The target is a phage tail assembly protein from Brevibacillus, or possibly one domain of it. The site combines strands and loops near its N-terminus with helices toward its C-terminus.

Target sequence: MKLPLPLEKPLKVDDKEITSLTFDFDKLTGADIINATNEARQISGYSPNEMQSSTFRAVLAAKACGVLYHDLLKLGARDFFRAVTAAHAFLLGMDLKEMEEIEKTEE

Starting antibody Fv: VH: EVTLKESGPALVKPTQTLTLTCTFSGFSFGALFFSIGWIRQPPGKALEWLANIVLDTNKHYNPSLKNRLTISKDTSKNQVVLTMTNMDPVDTATYYCARIFFQVPDVWGQGTMVTVSS VL: DIQMTQSPSSLSASVGDRVTITCLASEDIDKNLAWYQQKPGKAPKLLIYAASKLYSGVPSRFSGSGSGTDYTLTISSLQPEDFATYYCQQSLSLSLTFGGGTKVEIK

This is the structural model for those sequences.
């Protein structure tokens, strides 16, 4: 299942204007997780809880929607937070009801 | 518990503008994974999506009705408002407000019947 | 727009029957498909999302399957409360589209 996320502000990547990000987390492999860990470490340095970091989650979100990490950073802050939170929910295997609980706590 | 309730006129004359209000509760409009939108159903016919809103600036409309629709929200009142211009008898339908999870309406209001006639 | 074609438009069945409803998308929707039940004078209720995931509180006699463009809702043993109209809906596009509906009637 792919997750289409409509953007508040369009993202410009090269000559394209992107109005939504479509995440395909189900296609990611253990290799993608290891590669995301390594990439996040090069960006932000080592952390004891690397897989909980916004950097790791952003790297993973970028992989899932087929953009570069640096292009993902061009998102508006609210859209970036939505992307990072979606990656987090995927890593925890959350269903619809559990993702509803995340939305309530962000009040 | 998430609830949504539609309100607006039951009868509208042709060419007039319809204004519908959705009042919701039990759901914080945090705009992460959920949106609020409108779907209509003519009597005995299929469902048709109209519009949805995530944030004040994140709005989407059915392309065939785009020039007639405006969606907005009032977070201070927990309300989403739909306007539809130039109403016609073919627009007679039950209008539903719904909460939408990644393009899946998961919680629906009871609906409000709008009749368009002279 | 992604067009959804439902078949049959109506069917008659008896309590205890196995009922199968099909939904055809005009393009690959990658299991982004939902099923709804609607009784006369009531709002639709979500049954299944992501082609095969049961929504909370939905009886296990409901099941969904399919991939690509072809999707199926199955009721393994029809109950008196299952006589209703059923709709499919694609959830891949930001422009939501529904099938024409399938009315399940008492034989």
């Amino acid at each position: 299942m792919k997750l289409p996320l409509p953007l508040e502000k369009p993202l410009k990547v090269d000559d394209k204007e992107i109005t939504s990000l479509t995440f395909d987390f189900d296609k990611l492999t253990g290799a993608d997780i290891i590669n995301a860990t390594n990439e996040a470490r090069q960006i932000s340095g080592y952390s004891p809880n690397e897989m909980q970091s916004s950097t790791f989650r952003a790297v993973l979100a970028a992989k899932a929607c087929g953009v570069l990490y640096h292009d993902l950073l061009k998102l508006g802050a609210r859209d970036f937070f939505r992307a990072v939170t979606a990656a987090h929910a995927f890593l925890l295997g959350m269903d619809l009801k559990e993702m509803e609980e995340i939305e309530k706590t962000e009040e | 518990e998430v609830t949504l309730k539609e309100s607006g006129p039951a009868l509208v004359k042709p060419t007039q503008t319809l204004t519908l209000t959705c009042t919701f509760s039990g759901f914080s409009f945090g705009a992460l994974f959920f949106s609020i939108g409108w779907i209509r159903q003519p009597p005995g016919k299929a469902l048709e999506w109209l519009a949805n809103i995530v944030l004040d600036t994140n709005k989407h409309y059915n392309p065939s009705l785009k020039n007639r629709l405006t969606i907005s929200k009032d977070t201070s009142k927990n309300q989403v408002v739909l306007t539809m211009t130039n109403m016609d008898p073919v627009d007679t339908a039950t209008y539903y407000c719904a909460r939408i999870f990644f393009q899946v309406p998961d919680v629906w209001g009871q609906g409000t019947m709008v009749t368009v006639s002279s | 727009d992604i067009q959804m074609t439902q078949s049959p438009s109506s069917l008659s069945a008896s309590v205890g029957d196995r009922v199968t409803i099909t939904c055809l998308a005009s393009e690959d929707i990658d299991k982004n498909l939902a099923w709804y039940q609607q009784k006369p004078g009531k709002a639709p209720k979500l049954l299944i999302y992501a082609a095969s995931k049961l929504y909370s509180g939905v009886p296990s006699r409901f099941s969904g399957s399919g991939s690509g463009t072809d999707y199926t809702l199955t009721i393994s043993s029809l109950q008196p409360e299952d006589f209703a109209t059923y709709y499919c809906q694609q959830s891949l596009s930001l422009s939501l589209t529904f099938g024409g509906g399938t009315k399940v009637e008492i034989k």

All structures and changes in binding were computed, with nothing measured at the bench. Numbering is sequential along each chain, and antibody residues are marked heavy or light.

In the starting design, CDR-H1 lay against the target's helices, CDR-H2 followed target P6 to E8, and CDR-H3 reached a hydrophobic patch between strand and helix. The light chain mainly covered the target's N-terminus. Each mutant was built on the current lead and compared with it.

The first mutant, F to L at heavy position 34 with F to Y at heavy 101, was predicted to bind far less tightly than the start. Heavy F34 had rested on target E100 and E103, and heavy F101 on target L96 and M99. Losing a ring or burying a hydroxyl could each be costly, but no reliable pose emerged.

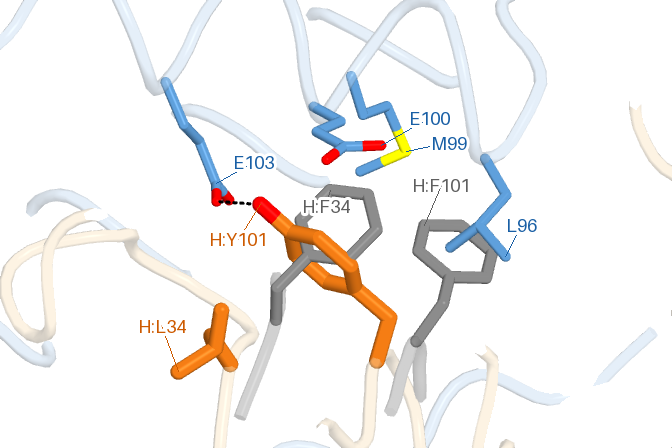
Heavy F to L at 34 and F to Y at 101, with old side chains gray, new ones orange, and target L96, M99, E100 and E103 blue. Dashes in these pictures mark polar contacts in a single prediction; the text goes by what most predictions agree on, which may be fewer bonds.

Next came G to W at heavy 30 with L to Y at light 94. Predicted binding fell sharply. The backbone of heavy G30 had hydrogen-bonded to target R78, while light L94 lay against target P6 and S20. The mutant could not be placed with confidence, and either larger side chain might have been responsible.

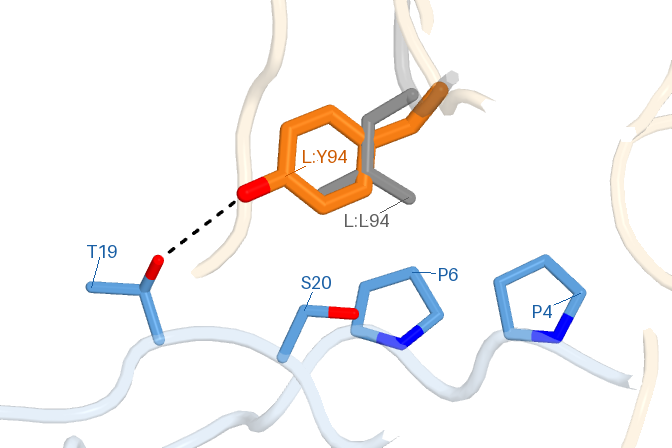
Light L to Y at 94, beside target P4, P6, T19 and S20.

For F to W at heavy 101 with N to Y at light 32, the model gave severely impaired binding. The original residues had contacted target L96 and M99, and target K2, respectively. Crowding was a plausible cause, though the new pose was too uncertain to read, and the start remained the current lead.

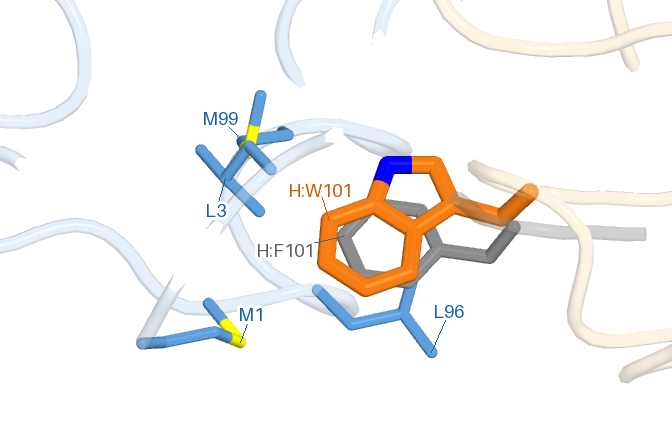
Heavy F to W at 101, among target M1, L3, L96 and M99.

A mutant carrying D to S at light 30 and S to N at light 91 was predicted to bind far more tightly, and became the current lead. Serine kept the contact with target K2 while removing a negative charge near target D24. Light N91 only grazed the target, much as its predecessor had. Elsewhere, heavy H60 gained a hydrogen bond to the backbone of target L7, and CDR-H3 gained packing on target M1 and P4. Relief of charge repulsion was a reasonable explanation, but neither substitution was tested alone.

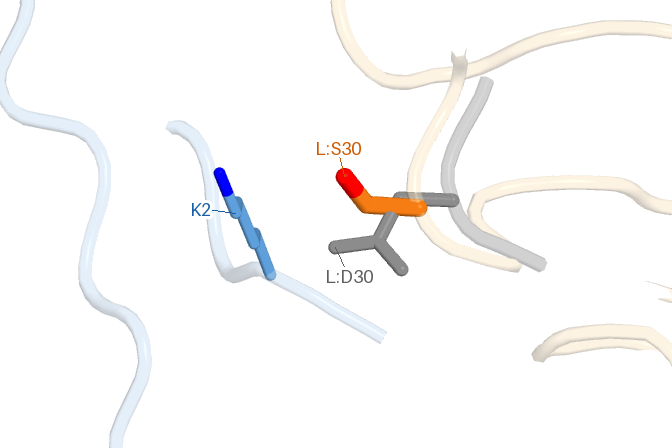
Light D to S at 30, next to target K2.

When L to W at heavy 32 was examined, computed binding was greatly diminished. The leucine had nestled among target F81, I102, E103 and E106, its backbone bonded to target R82 and E103. No trustworthy pose resulted, perhaps because tryptophan's fused rings could not fit with the backbone held there.

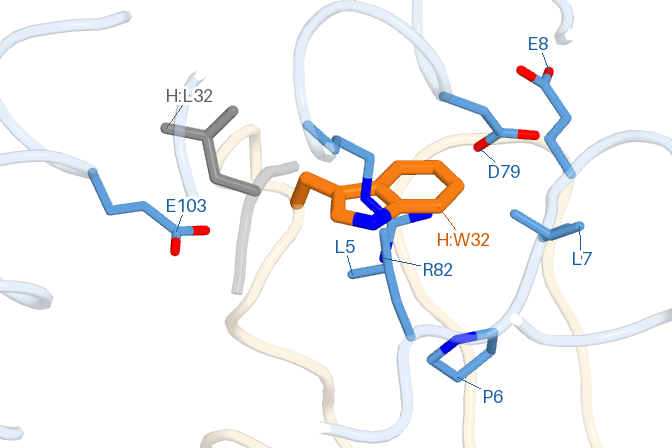
Heavy L to W at 32, laid onto the earlier design's pose, with target L5 to E8, D79, R82 and E103.

Modelling N to G at heavy 58 gave improved binding, and the substitution was carried forward. Asparagine had hydrogen-bonded to the backbone of target P6 and leaned on target E8, whereas glycine hardly met the target. Although some other contacts were lost, heavy L32 gained packing on target T85, and heavy F33 on target R82 and E103. Glycine's small size and backbone freedom may have let the antibody settle better against the helices.

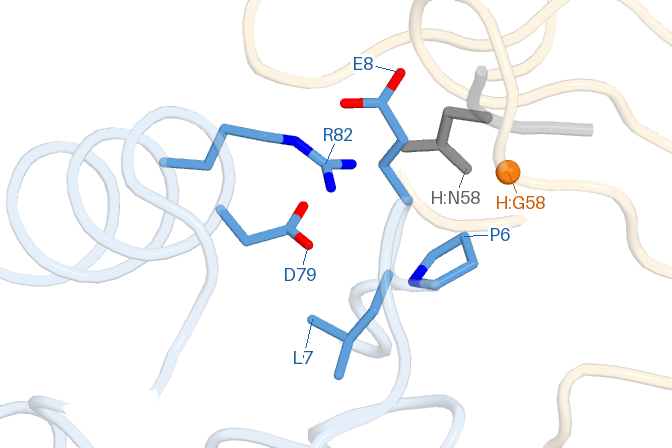
Heavy N to G at 58, with target P6, L7, E8, D79 and R82.

Taken alone, S to N at heavy 28 was expected to bind about as tightly as the current lead, and was not kept. Serine had only skimmed target E103 and E107, while asparagine bonded to the backbone of target E103. At the rim, such a bond may simply replace one to water.

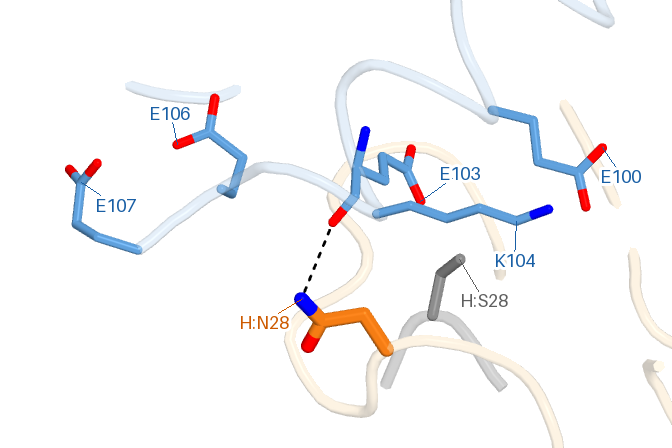
Heavy S to N at 28, near target E103, E106 and E107.

The next mutant paired F to V at heavy 29 with G to A at heavy 58. Predicted binding dropped steeply. Heavy 29 went from no steady contact to brushing target E107. Alanine pressed against target E8, and heavy D56 and T57 lost their backbone hydrogen bonds to that residue. Even a methyl group may have disturbed the loop, though losing the phenylalanine could also have unsettled CDR-H1.

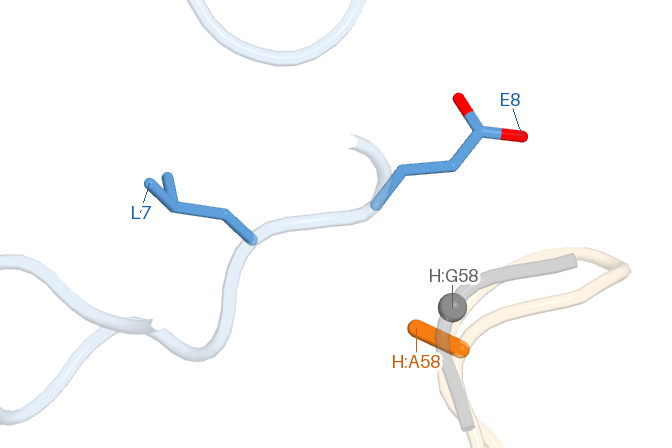
Heavy G to A at 58, beside target L7 and E8.

With S to G at heavy 28, the model showed essentially unaltered binding, so the current lead stood. Glycine, like serine, made only glancing contact with target E107, suggesting that this side chain contributed little.

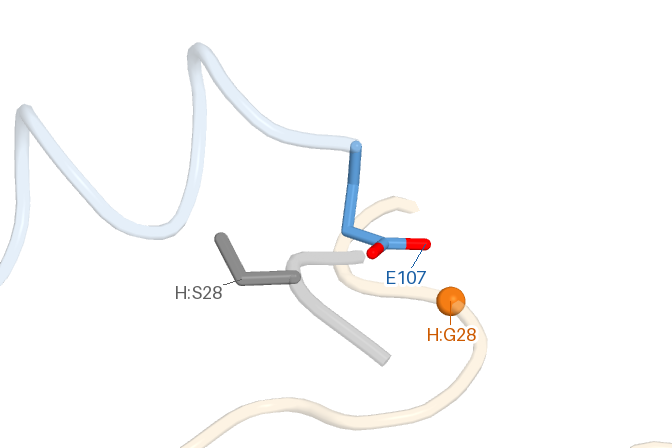
Heavy S to G at 28 near target E107, with the old binder laid onto the new pose.

Combining F to Y at heavy 29 with Y to L at light 49 gave a mutant predicted to bind about as well as the current lead, and neither was retained. Heavy Y29 just reached target R78, and heavy R99 came near the like charge of target K104. At light 49, a framework position, leucine covered target L96 as tyrosine had, so a ring seemed unnecessary.

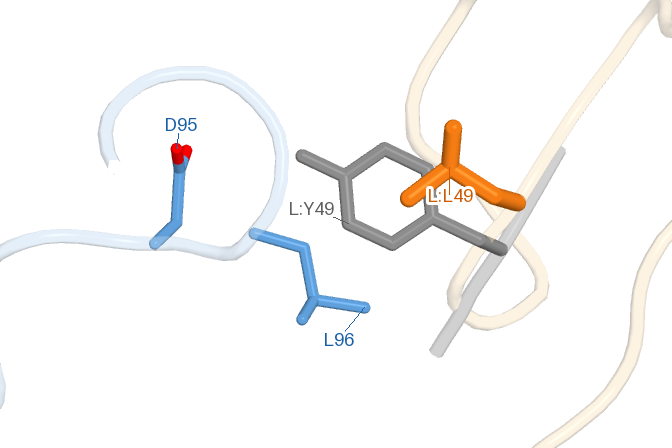
Light Y to L at 49, beside target D95 and L96.

Then G to Y at heavy 58 was examined, and modelled binding was much weaker. Tyrosine lay across target P6, L7 and E8, making far more contact than glycine. However, heavy D56 lost its backbone bond to target E8, and heavy F33 its packing on target R82. Together with the asparagine and alanine results, this suggested that a side chain here interfered with the seating of the loops.

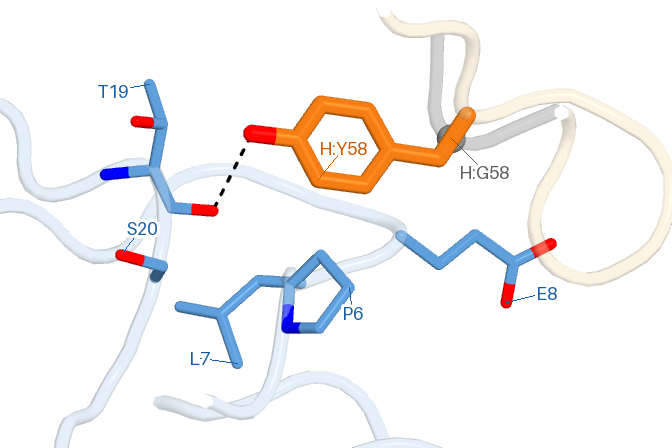
Heavy G to Y at 58, with target P6, L7, E8, T19 and S20.

The prediction for T to S at heavy 57 with L to K at light 94 was little change in binding, and both were left behind. Serine preserved threonine's hydrogen bonds to target E8. Lysine exchanged leucine's contact with target P6 for a hydrogen bond to target T19 and packing on S20, apparently an even trade.

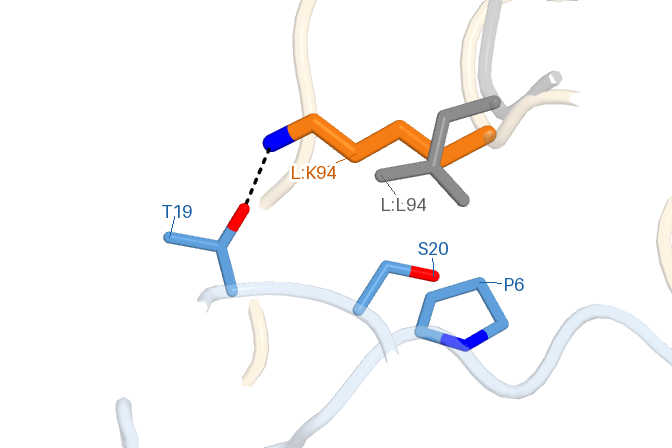
Light L to K at 94, near target P6, T19 and S20.

On its own, A to M at light 50 was expected to bind much like the current lead, which stayed in place. Both residues rested on target M1, and the longer side chain found no additional partner.

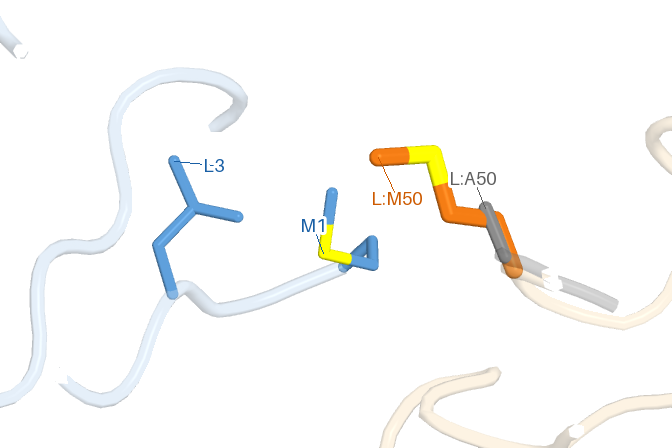
Light A to M at 50, beside target M1 and L3.

Another mutant combined A to Y at heavy 31 with L to Y at heavy 32. Computed binding was largely unaffected, and the pair was not adopted. Heavy 31 remained marginal. Heavy Y32 kept leucine's contacts with target F81 and T85 and the backbone bond to target R82, although heavy F33 lost its hold on target E103. A single ring thus seemed tolerable at heavy 32, at least in this pairing.

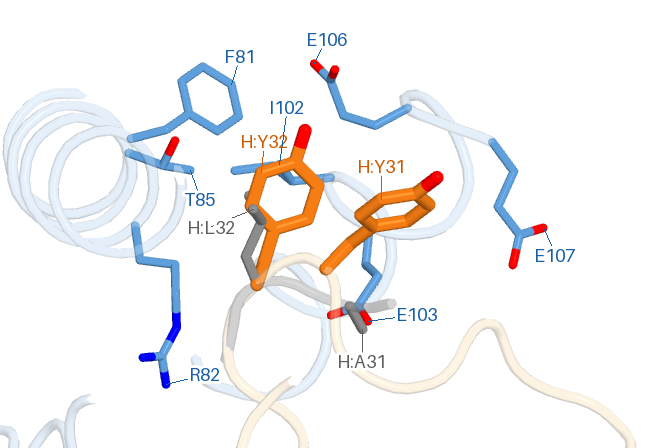
Heavy A to Y at 31 and L to Y at 32, with target F81, R82, T85 and E103.

For L to W at light 92, the model returned impaired binding. Both side chains lay against target K2, and heavy V54 gained contact with target L7, so the contacts did not explain the loss.

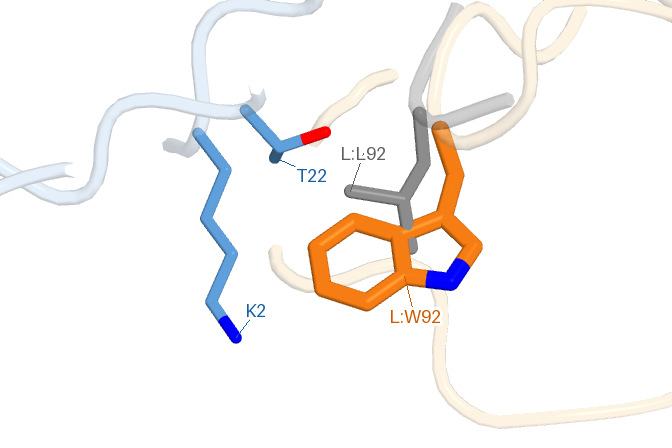
Light L to W at 92, near target K2 and T22.

The mutant with R to K at heavy 99 and L to F at light 92 was predicted to bind less tightly than the current lead. The salt bridge to target E100 and the contact with target K2 both survived, but heavy F33 came away from target E103. Either lysine's shorter reach or a poor aromatic fit at light 92 could have contributed.

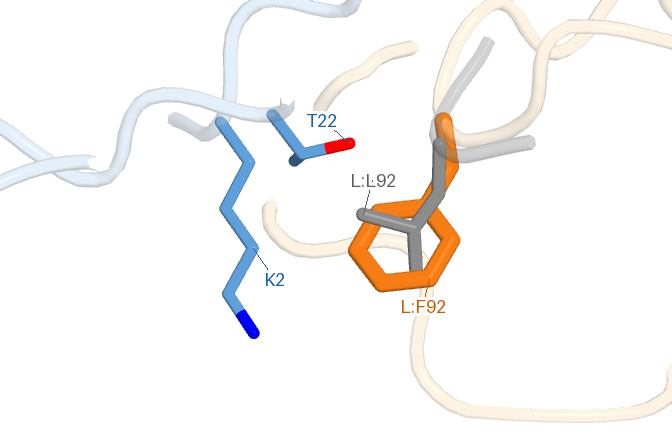
Light L to F at 92, near target K2 and T22.

When H to E at heavy 60 was examined with L to W at light 92, predicted binding was greatly reduced. Histidine had contacted target P6 and T19 and bonded to the backbone of target L7, whereas glutamate lost the bond and scarcely reached the surface. Tryptophan added contact with target T22, while heavy Q103 left target P4 and light N32 left target M1. Since tryptophan alone had cost less, the glutamate probably deepened the loss.

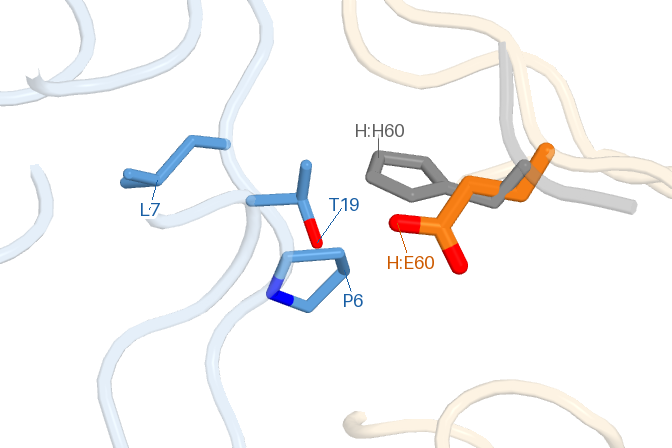
Heavy H to E at 60, beside target P6, L7 and T19.

The best design overall carried D to S at light 30, S to N at light 91 and N to G at heavy 58. It had a confidently modelled interface and was predicted to bind far better than the start.

Its sequence: VH: EVTLKESGPALVKPTQTLTLTCTFSGFSFGALFFSIGWIRQPPGKALEWLANIVLDTGKHYNPSLKNRLTISKDTSKNQVVLTMTNMDPVDTATYYCARIFFQVPDVWGQGTMVTVSS VL: DIQMTQSPSSLSASVGDRVTITCLASEDISKNLAWYQQKPGKAPKLLIYAASKLYSGVPSRFSGSGSGTDYTLTISSLQPEDFATYYCQQNLSLSLTFGGGTKVEIK

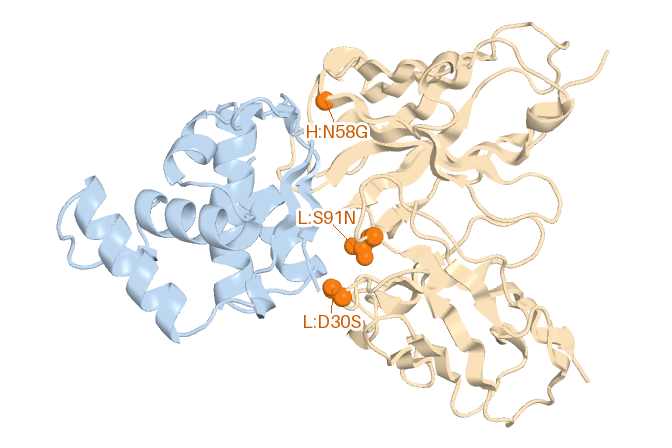
The final complex, with the target pale blue, the antibody pale orange and side chains that differ from the start as orange spheres.

The predictions favored a hydrophobic center, with heavy L32, F33 and F34 against the target's helices, heavy F101 on target L96, and heavy F102 between the N-terminal strand and target M99. Around it lay polar anchors: heavy H60 bonded to the backbone of target L7, heavy D56 and T57 held target E8, and heavy R99 paired with target E100. The models preferred glycine at heavy 58, leucine at light 92, and a neutral serine at light 30 together with asparagine at light 91. Heavy 28 and 57 and light 49, 50 and 94 accepted some substitutions without benefit. The predictions argued against a side chain at heavy 58 and tryptophan at heavy 32 or light 92. Less certainly, since these were changed only in pairs, they also disfavored acidic residues at light 30 or heavy 60, and replacing the phenylalanines at heavy 34 and 101.